# Reading a nanobody interface, side chain by side chain

Target, a bacterial tartronate semialdehyde reductase (possibly a single domain): MTIKVGFIGLGIMGKPMSKNLLKAGYSLVVSDRNPEAIADVIAAGAETATTPKAIAEQCDVIITMLPNSPHVKEVALGENGIIEGAKPGTVVIDMSSIAPLASREISEALKAKGIDMLDAPVSGGEPKAIDGTPVGDGRRR

Starting nanobody: QVQLVESGGGLVQAGGSLRLSCAASGFTLSNAIVYWYRQAPGKEREWVAAIIVDDGKTEYADSVKGRFTISRDNAKNTVYLQMNSLKPEDTAVYYCYVAYSRSYWGQGTQVTVSA

Structure prediction before any mutation:
Amino acid sequence: MTIKVGFIGLGIMGKPMSKNLLKAGYSLVVSDRNPEAIADVIAAGAETATTPKAIAEQCDVIITMLPNSPHVKEVALGENGIIEGAKPGTVVIDMSSIAPLASREISEALKAKGIDMLDAPVSGGEPKAIDGTPVGDGRRR
Amino acid sequence: QVQLVESGGGLVQAGGSLRLSCAASGFTLSNAIVYWYRQAPGKEREWVAAIIVDDGKTEYADSVKGRFTISRDNAKNTVYLQMNSLKPEDTAVYYCYVAYSRSYWGQGTQVTVSA
Repeated sequence: MTIKVGFIGLGIMGKPMSKNLLKAGYSLVVSDRNPEAIADVIAAGAETATTPKAIAEQCDVIITMLPNSPHVKEVALGENGIIEGAKPGTVVIDMSSIAPLASREISEALKAKGIDMLDAPVSGGEPKAIDGTPVGDGRRR
Repeated sequence: QVQLVESGGGLVQAGGSLRLSCAASGFTLSNAIVYWYRQAPGKEREWVAAIIVDDGKTEYADSVKGRFTISRDNAKNTVYLQMNSLKPEDTAVYYCYVAYSRSYWGQGTQVTVSA
């Protein structure tokens, strides 16, 4: 079974990051509020699902690249959020630039459900961040 | 099990019209986003149009705006692509792509526009 990576947030930064993951050979399930952004990444080889919950149900690693703390919180903890679909052992890698207190709050809520949240080493990019997680070993080439 | 059945493709002269259909079974499209893509020989797959079936909001690629219309018929669980004023450069295999909790590609239907 191939490990799938979720990627939530296809804005100015997230869309090129998601395409870099596709070029690196990862299988992606992506989500964004803008259908045009999703359409571009699907053309590059990604799949999509309509909610963060649906992405979490089929992915072991989930990357978020979102504009601010409220968006990350809603995606992670809100209705149809990652918390509702992820199984214990799932890793969330947040590459968004959010307030440290908000990041801690979200991380604690996810941890209560067995979901780890990591602040990504953004200088190395998204493939390097995935390689540093417990579930990344099967993705090396 | 989700099944998508595309139909309506064919050969048509430039300036003509075709209507493509994407009919779903195994789930209701009302919660889905439906995309049309096309792929010409030797080219990358290109997005054409999308509809958020729930509220009917649509988006179009610049190359088809004003000529193509995506629509839905919830009673028939079907999404349509009406293609008017067809040009030879619209020649491609057209694909329906349906996204819900999972996503699915249709098999594609050939559209050929002759000069």

The site comprises a target helix bearing P35, E36, I38, A39, I42 and A43, a loop through T48 and T50, and Q58 on another helix. Nanobody CDR1, CDR2 and framework residues cover the first helix, while CDR3 follows the loop.

All structures and binding outcomes here are computed, not measured. Numbering is sequential along each chain, without an antibody scheme. Every change is in the nanobody, and each mutant is built on and compared with the reference, the best design so far.

## 1. Y97W

Y97, in CDR3, rests against target I42 and T48 and hydrogen-bonds to the T48 backbone. Y97W seems to hurt predicted binding severely. No reliable pose emerges, perhaps because tryptophan is too bulky and lacks the hydroxyl. We keep tyrosine.

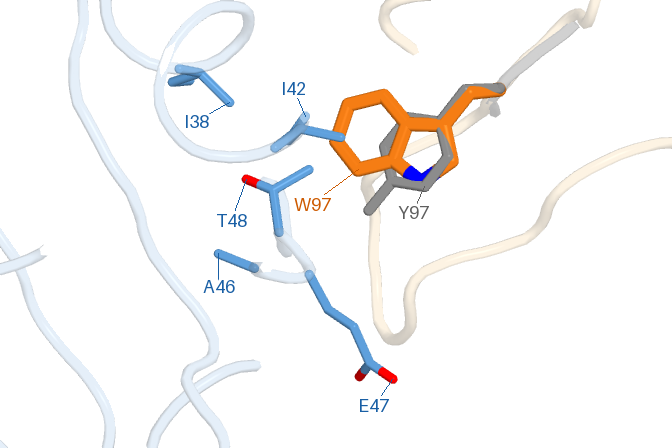
Y97W overlaid on the reference pose near target I42 and T48, with the old side chain gray, the new one orange and target residues blue. Dashes in these pictures mark polar contacts in a single prediction; the text goes by what most predictions agree on, which may be fewer bonds.

## 2. K57R

K57, in CDR2, makes no lasting contact. Should K57R be adopted, the target is predicted to be held more tightly. Arginine only grazes target R33, while nanobody A99 now meets target T48. Two positive residues are unlikely partners, so the benefit may be indirect. This mutant becomes the reference.

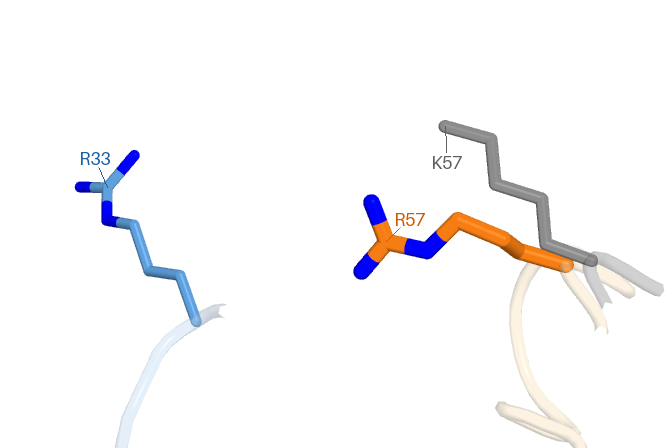
K57R beside target R33.

## 3. Y97W with R57 present

Y97 still lies on target I42 and T48, bonded to the latter's backbone. If we introduce Y97W now, we see far looser predicted binding. Again the model cannot place the nanobody convincingly, suggesting a problem with tryptophan that R57 does not relieve. Tyrosine stays.

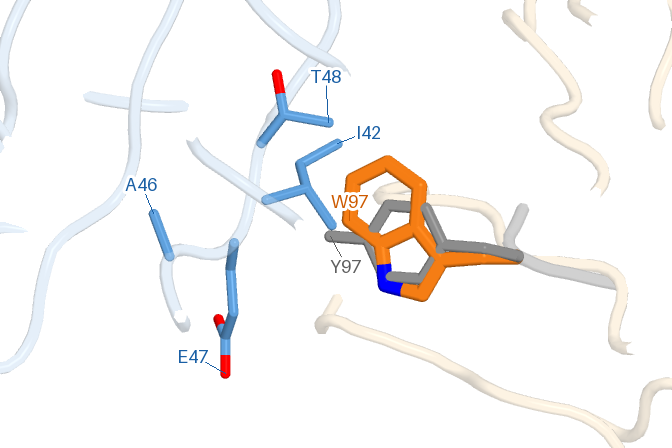
Y97W overlaid on the reference pose near target I42, A46, E47 and T48.

## 4. N31V/Y97Q/A99L

N31, in CDR1, brushes target T50, Y97 contacts target I42 and T48, and A99 sits against that same threonine. Together, the changes seem to hurt modelled binding greatly. There is no dependable pose. Losing the ring at 97 or crowding position 99 could be responsible, but this mutant cannot separate the changes. None is retained.

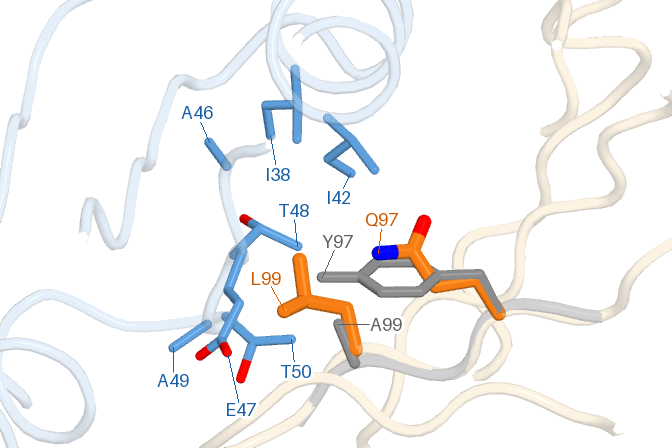
Y97Q and A99L overlaid on the reference pose near target I42 and T48 to T50.

## 5. R102A

R102, in CDR3, leans on target Q58 and lies near the similarly charged target K4. Should R102A be adopted, the predicted hold is much weaker. No trustworthy pose remains. The long side chain's packing probably matters more than any repulsion, so we keep arginine.

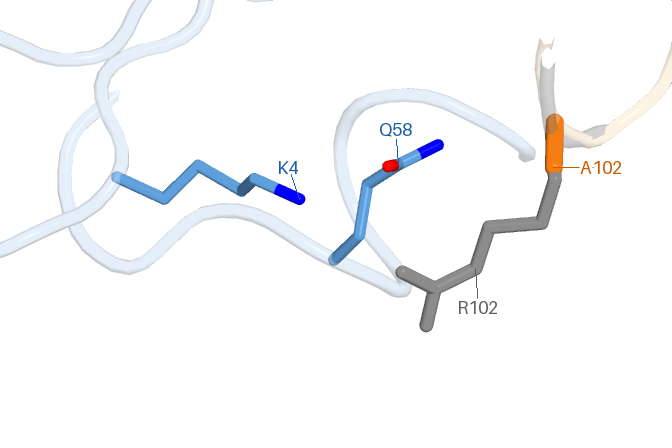
R102A with target K4 and Q58.

## 6. I33Q

I33, in CDR1, lies against target T50. If we introduce I33Q, the model gives tighter binding. Glutamine contacts the same residue and gains no evident hydrogen bond, leaving the improvement unexplained. I33Q joins the reference.

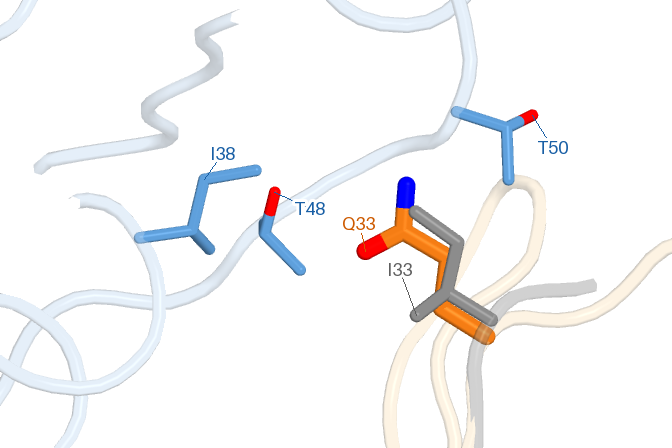
I33Q near target I38, T48 and T50.

## 7. D54I/Y100T/S101D

D54, in CDR2, has no persistent target partner. In CDR3, the backbones of Y100 and S101 hydrogen-bond to target T50 and Q58, respectively. This combination seems to help predicted binding.

I54 still has no steady contact, and T100 and D101 preserve the backbone bonds, although D101 brings a negative charge near target E57. These contacts do not explain the gain, and no single change can take credit. All three are carried forward.

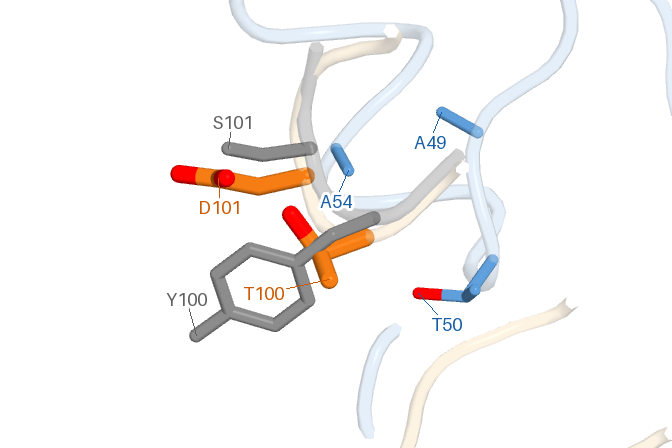
Y100T and S101D near target A49, T50 and A54.

## 8. I52G

I52, in CDR2, covers target P35. Should I52G be adopted, we expect a far weaker grip. Glycine makes no stable contact, and nanobody Y35 also loses touch with the proline. Isoleucine probably supplies a nonpolar surface for that ring while supporting neighbouring packing. It stays.

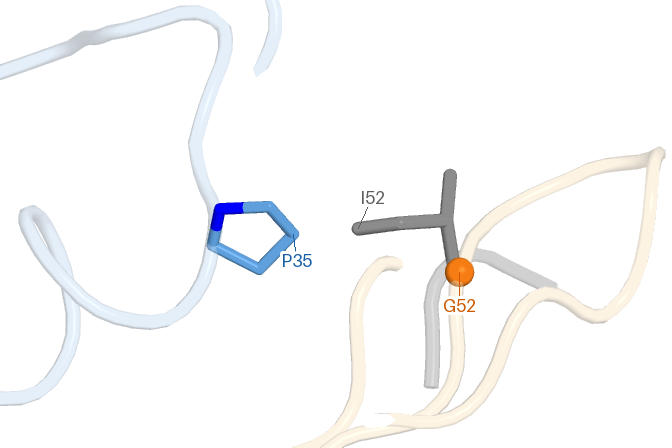
I52G beside target P35.

## 9. Y35F

Y35, in CDR1, spans target P35, I38, A39 and I42. If we introduce Y35F, predicted binding holds about steady. Phenylalanine reaches the same residues, suggesting that this nonpolar helix face needs the ring more than the hydroxyl. The reference keeps Y35.

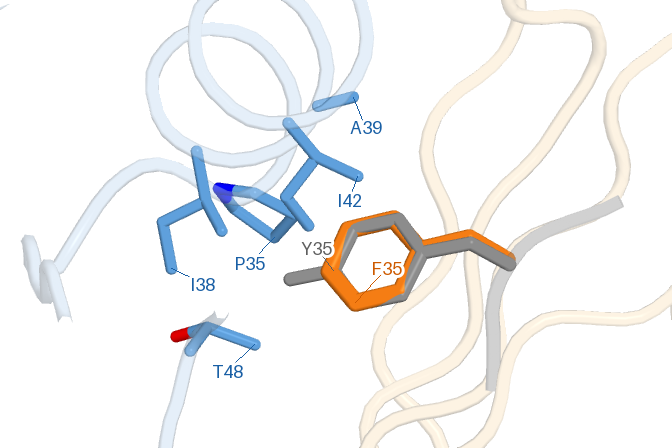
Y35F against target P35, I38, A39 and I42.

## 10. D101N

D101 bonds through its backbone to target Q58 and sits near the negative target E57. D101N seems to matter little for computed binding. Asparagine keeps the bond and removes the like-charge pairing, so that repulsion is probably mild. D101 remains.

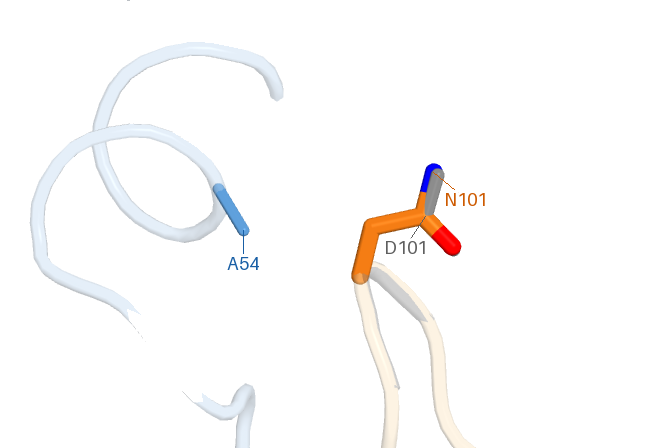
D101N near target A54.

## 11. S103N

S103, in CDR3, makes only glancing contact with target E47 and T48. Should S103N be adopted, the target is predicted to be held much more weakly. Yet asparagine both packs against E47 and hydrogen-bonds to it. The added contacts do not account for the loss, though a larger residue might strain CDR3. We retain serine.

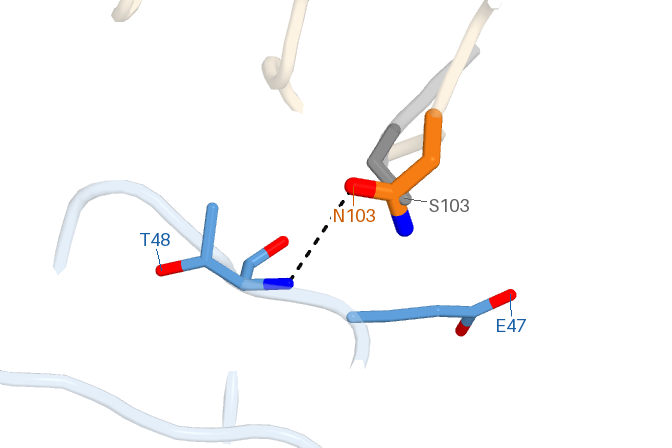
S103N beside target E47 and T48.

## 12. Q33L

Nanobody Q33 rests on target T50. If we introduce Q33L, modelled binding is roughly unchanged. Leucine lightly touches target P35, I38 and T50. Nanobody Y35 gains a hydrogen bond to the proline's backbone, while nanobody E59 loses contact with that proline.

Since leucine matches glutamine, polarity is unlikely to explain the earlier gain. Both lack isoleucine's branch next to the backbone, which may matter instead. Q33 stays.

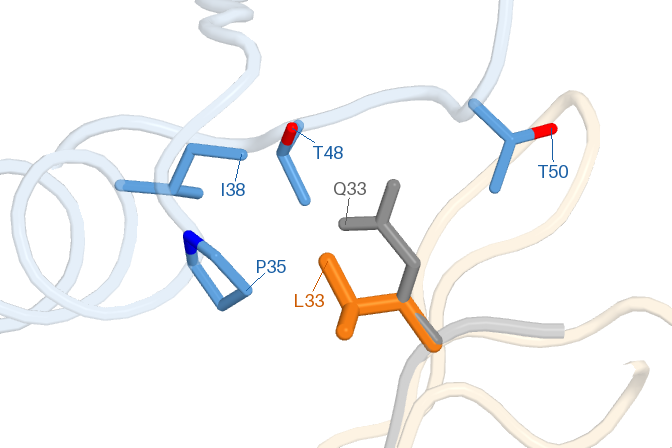
Q33L near target P35, I38, T48 and T50.

## 13. T100N

T100 hydrogen-bonds to target T50 through its own backbone. T100N seems to make little difference to predicted binding. The bonds persist with tyrosine, threonine and asparagine alike, suggesting that the main chain does the work here. We keep T100.

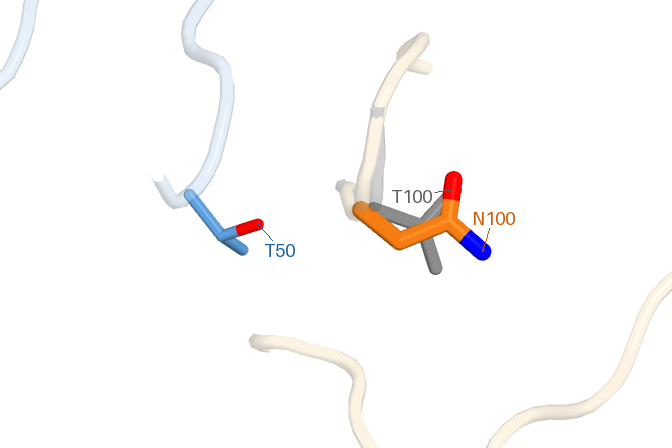
T100N beside target T50.

## 14. Y97F

Y97 combines packing on target I42 and T48 with a hydrogen bond to the T48 backbone. Should Y97F be adopted, the predicted hold is weaker. Phenylalanine preserves the packing but loses the bond, and nanobody E59 comes away from target P35. That second loss was tolerated with Q33L, so the missing hydroxyl is the likelier cause. Tyrosine remains.

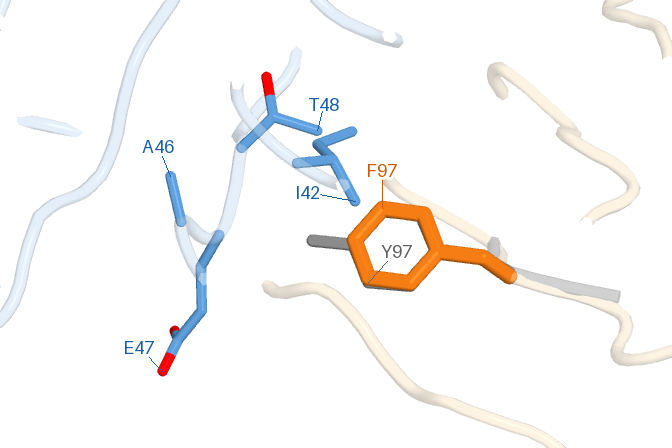
Y97F near target I42, A46, E47 and T48.

## 15. A99Q

A99 sets its methyl group against target T48. If we introduce A99Q, we see much looser computed binding. No credible pose is found, plausibly because there is little room beside the target loop. Leucine in mutant 4 may have met the same limit. Alanine stays.

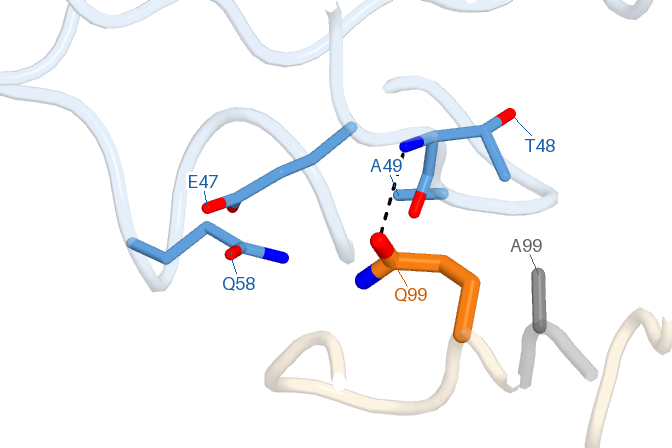
A99Q overlaid on the reference pose near target E47, T48, A49 and Q58.

## What the target asks of a binder

The best design is mutant 7, carrying I33Q/D54I/K57R/Y100T/S101D. Its interface is modelled with confidence, and its predicted binding is far better than that of the start.

Final nanobody: QVQLVESGGGLVQAGGSLRLSCAASGFTLSNAQVYWYRQAPGKEREWVAAIIVIDGRTEYADSVKGRFTISRDNAKNTVYLQMNSLKPEDTAVYYCYVATDRSYWGQGTQVTVSA

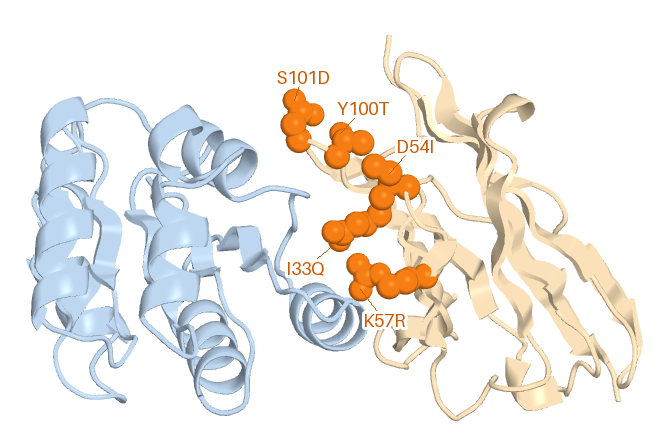
The final complex, with the target pale blue, the nanobody pale orange and side chains that differ from the start as orange spheres.

The predictions favor nonpolar cover for the target helix from P35 to A43: isoleucine at nanobody position 52 and either tyrosine or phenylalanine at 35. Framework Y37, W47 and W105 also lie on this helix, though none was varied.

Along the target loop, they favor tyrosine at nanobody 97, with both ring and hydroxyl, and small residues at 99 and 103. Nanobody 100 and 101 offer backbone bonds to target T50 and Q58 and tolerate some side-chain variation, while nanobody R102 packs against Q58. Glutamine or leucine suits nanobody 33, and arginine is preferred to lysine at 57.

The predictions argue against enlarging nanobody residues 97, 99 or 103 and against trimming 52 or 102. Neither an extra hydrogen bond nor the removal of a like charge is enough to promise better predicted binding.